# Minibinder design against a Dysgonomonas DUF4440 protein

The target is a DUF4440 domain-containing protein from Dysgonomonas.

Target sequence: MKQEIIQCEEKFLQAFRSSDLKTLEEIMHDKLIYNNAYGKLLNKEMDFEDFRSANPVIETVESLEQEIELFDDTAIVSTVVYLKGLFMNHEVEDKIRFLRVWKKFGESWKVIGAASVGIK

Starting binder sequence: MKEKAKELIKEAYEDYRNGKVIEGFEEVGEEYELDSFEYVQLAADFFRIILFNIDEYAELFIEKGAENEEEVEKVLSELFKEYVKEVKEQ

Predicted structure:
């Protein structure tokens, strides 16, 4: 189970790195609740609209820290991600702490909740 | 007049998303010490609000006398500052 979450997190980062929206849509639950870096509540549709309009070009995205806690069919992940690239053709280079909640639906894990905070 | 204002606002957005620096936005980012990821997300959200309500904003820009992209950027910068203030000072 913990190894499954490690693989889910790797799949998420790779999909993000390559701007693979199809894969991201498959792993993000339709009822996603996401609190973004400046305190705005987003749903899945809003998050994907932001991603599409930003048209990101990812140079680097790496997990620097990862903590995973399992609760039966639910997992909570805290990870620090280093991100460098272009969003709307403007330079971004930051470390962001993400909290992600994964839940198993049948044989697949989906992200049902998330929050991000910038790290100075 | 209204359609010209809308075109100028859309042009400012397209230039921004193609990498054009709006100096007034950079000043707000420095004032509030925004990191780069936070800054681009706030700018993207701000433009979404403007474009979704473009009829009302076009009228506001006309009232402000903005007749070219440079003048539009100045008004956008004032509005962006107010938006960031609202978000950060809640």

All structures and binding effects here are computed rather than measured, and they may be mistaken.

Step 1. A43F enlarges Ala43, a residue in the binder's third helix that only grazes the target's Met88. Predicted affinity falls sharply, and the starting design remains the incumbent. Phe43 makes no more contact than alanine did, and although binder Gln41 gains a backbone hydrogen bond to target Tyr38, binder Ala44 comes away from Met88. The ring probably crowds its surroundings without adding useful interface.

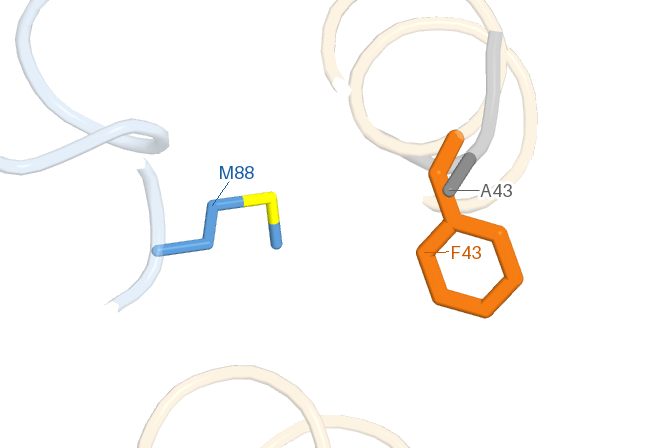
The A43F substitution beside target Met88, with the old side chain in gray, the new one in orange and the target in blue. Dashes in these pictures mark polar contacts in a single prediction; the text counts only contacts that most of the models share.

Step 2. V40F puts an aromatic ring in place of binder Val40, which rests on the target's Phe87 and Val92. Predicted affinity is essentially unchanged, so the incumbent stays. Phe40 keeps Phe87 and reaches target Ala54 and Met88, but gives up Val92. Binder Tyr13 also meets Met88, while binder Ala44 leaves it. One set of hydrophobic contacts seems to be traded for another of similar value.

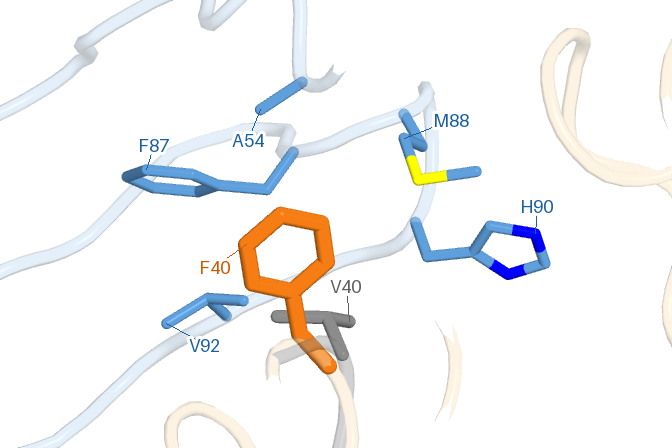
V40F among target Ala54, Phe87, Met88, His90 and Val92.

Step 3. V40T replaces a methyl group of the same valine, lying against target Phe87 and Val92, with a hydroxyl. The substitution is predicted to weaken binding and is dropped. Thr40 holds on to Val92 but loses Phe87. Because threonine is nearly the same shape as valine, the likely cost is a polar group in a spot that favors a hydrophobic one.

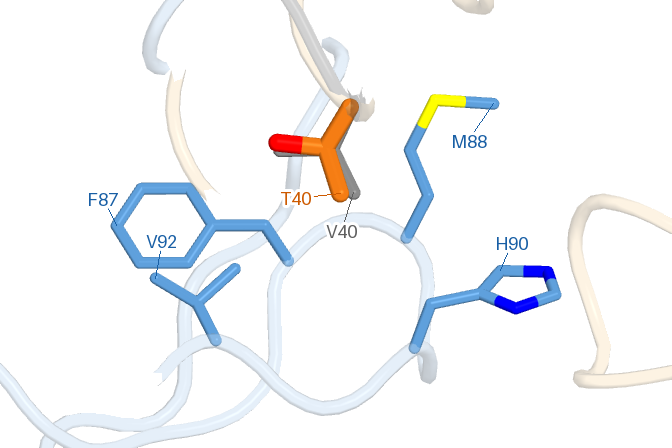
V40T with target Phe87, Met88, His90 and Val92.

Step 4. A43K gives binder Ala43, at the fringe of target Met88, a long, positively charged side chain. The result is a large predicted loss, and the incumbent stands. Lys43 also just brushes Met88, while binder Arg17 stops packing on that residue and binder Ser36 loses a hydrogen bond to target Asp94. Two chemically different large residues now fare badly here, which suggests that the position has little room.

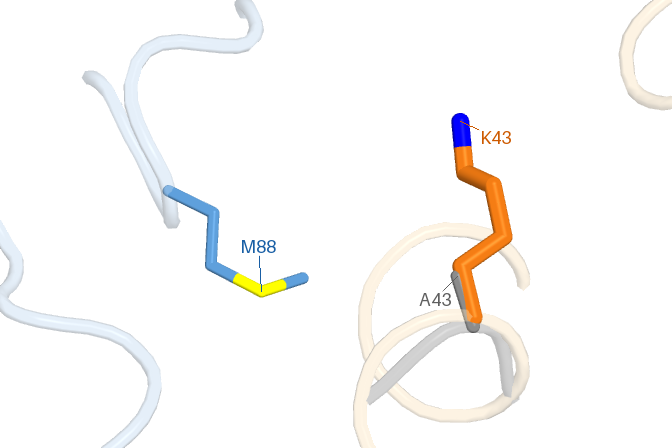
A43K next to target Met88.

Step 5. E33S shortens and neutralizes Glu33, a binder loop residue in only marginal contact with the target's Lys120. Predicted affinity holds level, and the substitution is not kept. Ser33 is equally marginal. The glutamate forms no salt bridge with the lysine, so there is presumably little to lose by removing its charge.

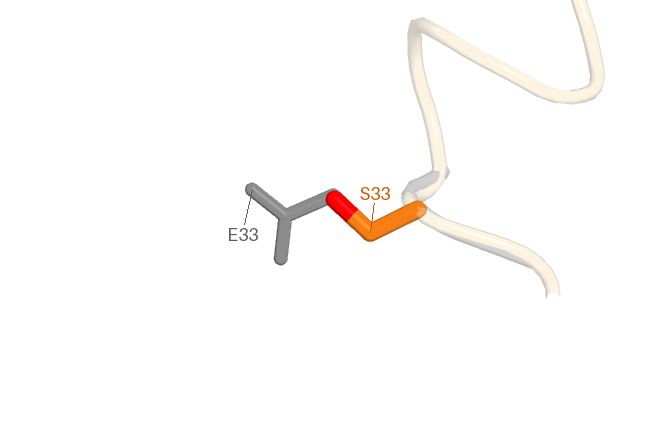
E33S, with no target residue near enough to be drawn.

Step 6. Y16A removes the ring of Tyr16 in the binder's first helix. The tyrosine packs against target Met88 and His90, and also forms a backbone hydrogen bond with His90. Predicted affinity falls, leaving the incumbent in place. Ala16 scarcely reaches Met88, and the binder shifts on the target. Binder Tyr13 and Arg17 find new contacts with target Arg52, Ser53 and Asn55, but Arg17 lets go of target Met88 and Asn89, and binder Ser36 loses its hydrogen bond to the backbone of target Glu93. The ring appears to anchor this helix.

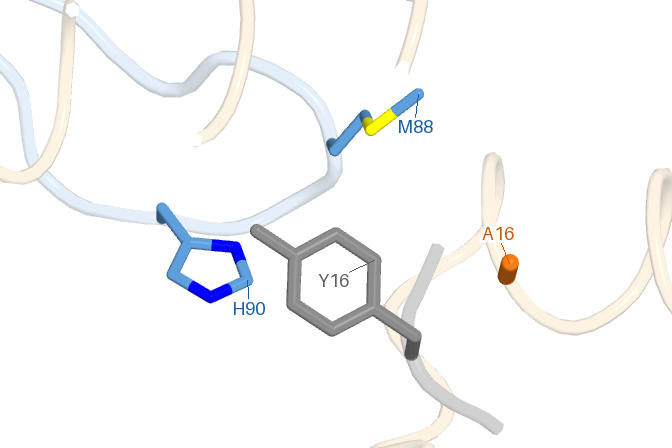
Y16A beside target Met88 and His90.

Step 7. E38D shortens binder Glu38, which lies against the target's Tyr38 from the third helix, by one methylene group. This brings a predicted gain, and the variant becomes the incumbent. Asp38 still packs on the tyrosine. Binder Val40 moves from target Val92 to Met88, while binder Arg17 and Phe37 stop packing on target Met88 and Asp94, respectively. A shorter side chain may let the helix settle more comfortably, but the contacts do not clearly explain the gain.

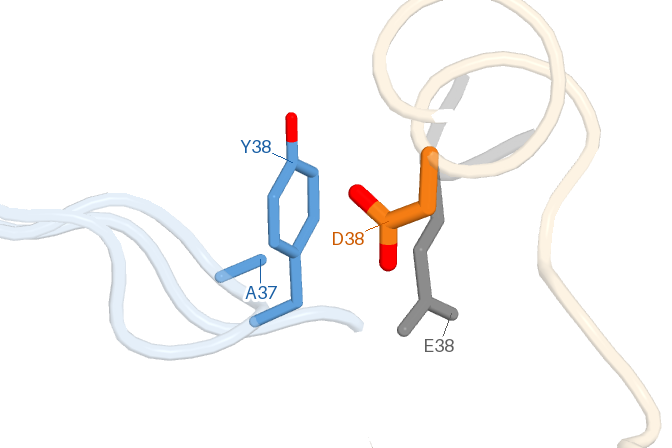
E38D with target Ala37 and Tyr38.

Step 8. S36M places a long hydrophobic side chain at binder Ser36, near the start of the third helix. The serine hydrogen-bonds to target Asp94 and to the backbone of target Glu93, and has a further backbone hydrogen bond with Asp94. Binding is predicted to weaken greatly, so serine stays. Met36 keeps only that last bond and packs on target Val92. Binder Phe37 regains its packing on Asp94, but binder Asp38 and Asp45 stop packing on target Tyr38 and Lys40. Hydrophobic contact seems a poor substitute for a small hydroxyl that pairs with the edge of a target strand.

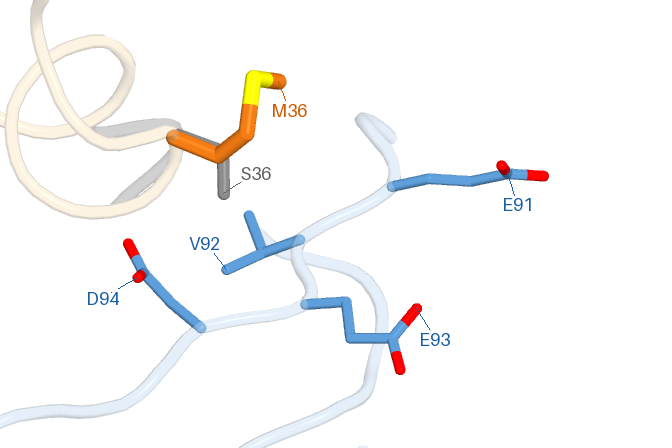
S36M along target Glu91, Val92, Glu93 and Asp94.

Step 9. R48Y exchanges binder Arg48, farther along the third helix, for an uncharged aromatic residue. The arginine forms a salt bridge with target Asp50 and a hydrogen bond with target Ser53, but also sits near the like charge of target Lys40. There is a predicted loss, and the incumbent is retained. Tyr48 finds no stable contact with the target. The arginine's polar interactions probably outweigh any repulsion from the lysine.

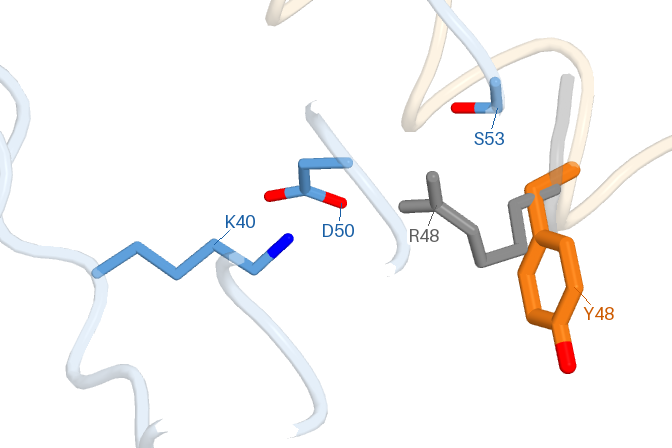
R48Y near target Lys40, Asp50 and Ser53.

Step 10. V40W brings the largest aromatic side chain to binder Val40, which in the incumbent touches target Phe87 and Met88. Predicted affinity falls, and valine is kept. Trp40 contacts target Ala54, Phe87 and Val92, but not Met88. Taken with the phenylalanine and threonine results, this suggests a hydrophobic site that accepts some extra bulk without rewarding it, and that fits an indole less well.

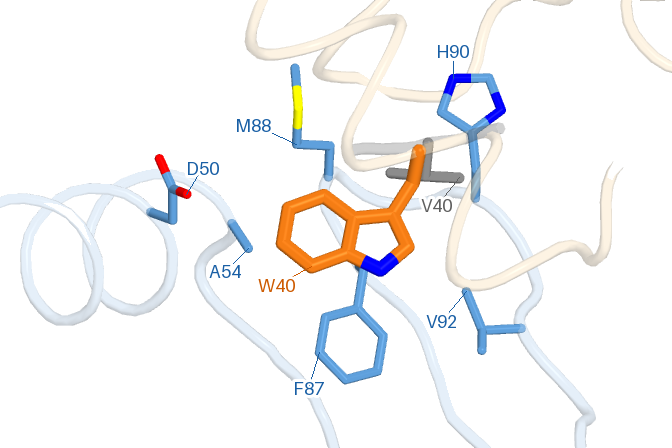
V40W surrounded by target Asp50, Ala54, Phe87, Met88, His90 and Val92.

Step 11. L42Y makes binder Leu42, one of several residues against the target's Tyr38, a tyrosine itself. A large predicted loss follows, and the incumbent is unchanged. Tyr42 still packs on Tyr38. Binder Arg17 picks up target Met88 and binder Asp35 picks up target Asp94 and Lys120, while binder Ala44 loses Met88. These exchanges do not account for so large a drop, though the bigger, more polar side chain may disturb the binder's own packing.

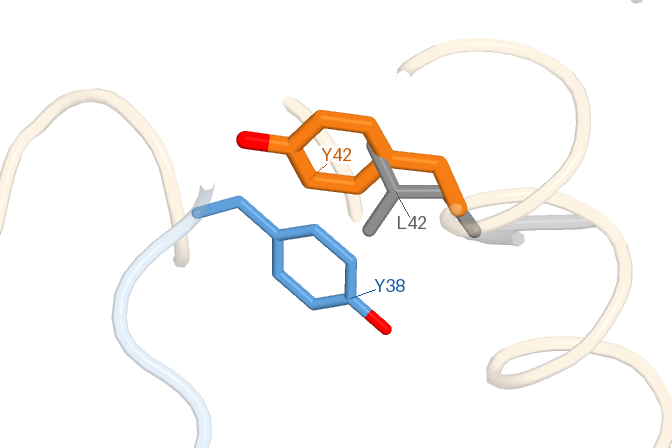
L42Y against target Tyr38.

Step 12. G19V adds a branched side chain to Gly19, in the loop after the binder's first helix, where it lightly touches target Met88, Asn89 and His90. Predicted affinity falls steeply, and glycine stays. The variant cannot be placed on the target with any confidence, so there are no new contacts to interpret. Glycine can take backbone angles that valine cannot, and the loop may depend on this, or there may simply be no space for a side chain.

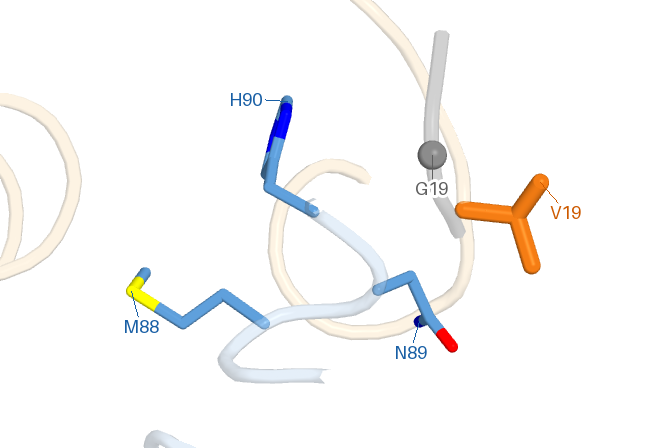
G19V near target Met88, Asn89 and His90.

Step 13. Q41M swaps the amide of binder Gln41, which lies on target Tyr38, for a thioether. The substitution is predicted to weaken binding and is set aside. Met41 leaves the tyrosine for target Asp50 and Ala54, and binder Val40 regains target Val92. Meanwhile, binder Asp45 loses both its hydrogen bond to Tyr38 and its packing on target Lys40. Glutamine probably helps hold together the contacts around Tyr38.

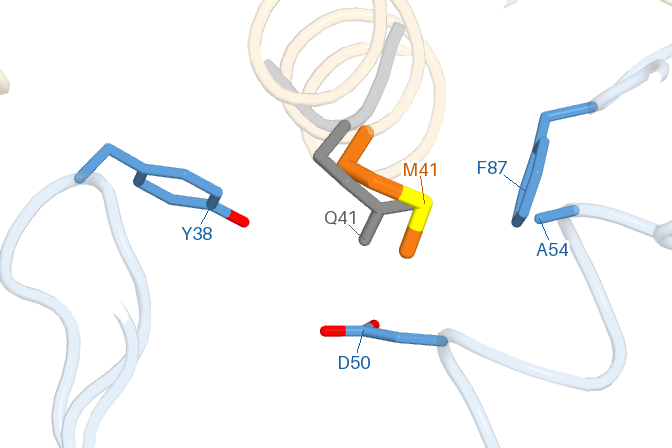
Q41M among target Tyr38, Asp50, Ala54 and Phe87.

Step 14. V87M lengthens Val87, through which the binder's fifth helix touches target Tyr38. Predicted affinity falls, so the incumbent carries on. Despite its greater reach, Met87 hardly contacts the tyrosine. The compact, branched valine likely presents a firmer surface to the ring than a flexible chain does.

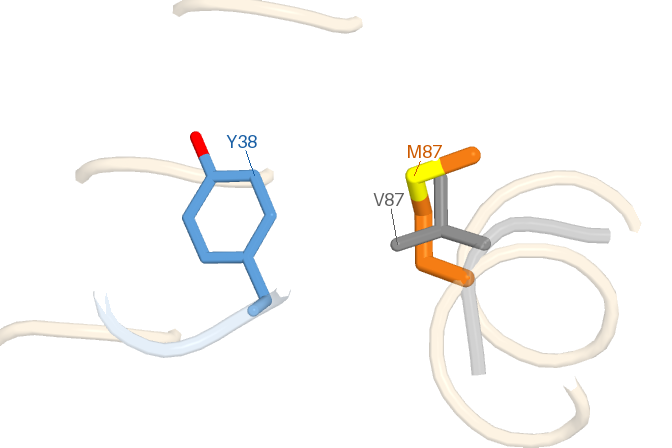
V87M beside target Tyr38.

Step 15. Y16F removes only the hydroxyl from binder Tyr16, whose contacts are packing on target Met88 and His90 and a backbone hydrogen bond with His90. Predicted affinity rises, and this variant, which also carries E38D, is the new incumbent. Phe16 preserves all of those interactions. In addition, binder Val40 now packs on His90 and binder Asp35 on target Asp94. Read alongside Y16A, the result suggests that the ring is the useful part, and that it sits more snugly without its polar tip.

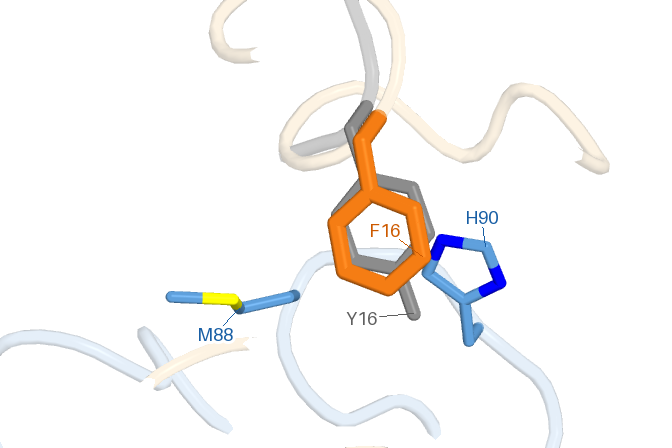
Y16F with target Met88 and His90.

Step 16. D35K reverses the charge of Asp35, a binder loop residue that lies against the target's similarly charged Asp94. Predicted affinity stays about the same, and the incumbent is kept. Lys35 still packs on Asp94 and adds a hydrogen bond to the backbone of target Ile119, but forms no salt bridge. Charge may matter little here, perhaps because water screens this edge of the interface.

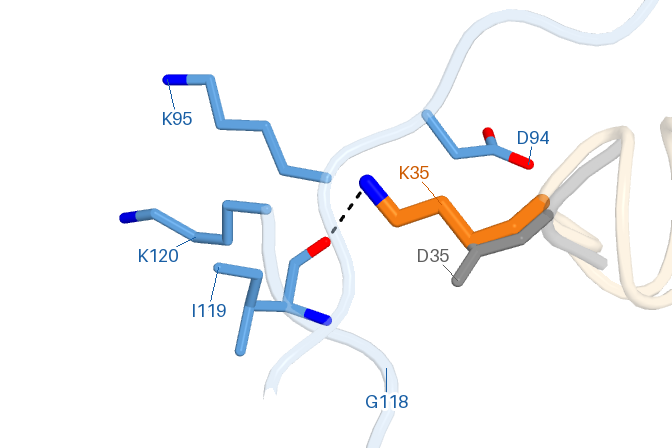
D35K near target Asp94, Lys95, Gly118, Ile119 and Lys120.

Step 17. R48Y is applied to the incumbent that now includes Phe16. Here binder Arg48 has its salt bridge to target Asp50 and remains close to target Lys40. The outcome is a predicted loss, and arginine is retained. As in step 9, Tyr48 has no lasting contact with the target. The same result in both backgrounds supports the inference that the salt bridge is worth keeping.

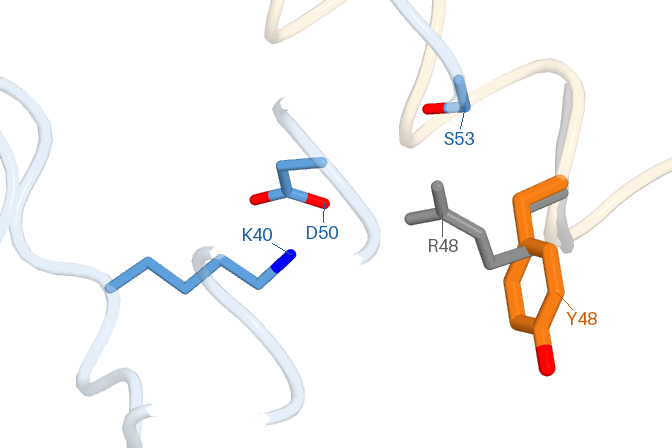
R48Y in the Phe16 background, with target Lys40, Asp50 and Ser53.

The best design overall is the incumbent from step 15, which carries E38D and Y16F. It shows a large predicted gain in affinity over the starting design, and its interface is modelled with confidence.

Final binder sequence: MKEKAKELIKEAYEDFRNGKVIEGFEEVGEEYELDSFDYVQLAADFFRIILFNIDEYAELFIEKGAENEEEVEKVLSELFKEYVKEVKEQ

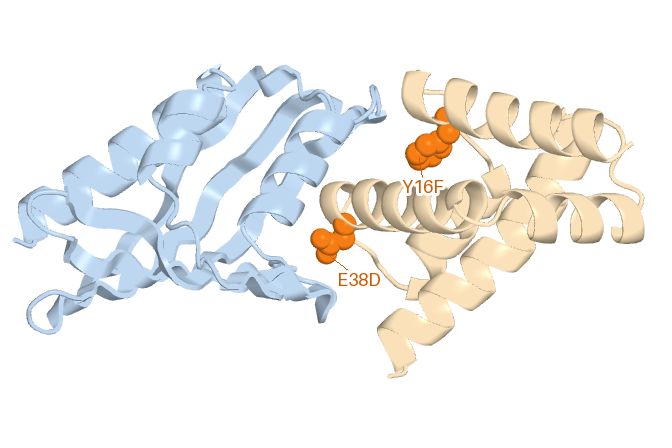
The final complex, with the target in pale blue, the binder in pale orange and the side chains that differ from the start as orange spheres.

Against this target, the predictions favor hydrophobic cover for the surface formed by Leu83, Phe87, Met88, His90 and Val92. Binder Phe16, Phe37, Val40 and Ala44 supply it, helped by Arg17 on Met88. Binder position 16 does best with a ring lacking a hydroxyl. Position 40 suits valine and tolerates phenylalanine, whereas threonine and tryptophan bring predicted losses.

The target's Tyr38 is a second focus, contacted by binder Asp38, Gln41, Leu42, Asp45 and Val87. The predictions prefer the shorter acid at binder position 38, glutamine or valine over methionine at 41 and 87 respectively, and leucine over tyrosine at 42.

Polar contacts complete the interface. The predictions favor a small hydrogen-bonding residue, binder Ser36, beside target Glu93 and Asp94, and a positive charge, binder Arg48, opposite target Asp50. Binder Asp45 pairs with target Lys40 and hydrogen-bonds to Tyr38, although it is not itself varied.

The changes to avoid are added bulk at binder Gly19, Leu42 and Ala43 and the loss of the Ser36 hydroxyl to a hydrophobic side chain, which give the largest predicted losses. Slight contact does not make a position free to change: binder loop positions 33 and 35 accept their substitutions, but Gly19 and Ala43 are best left small.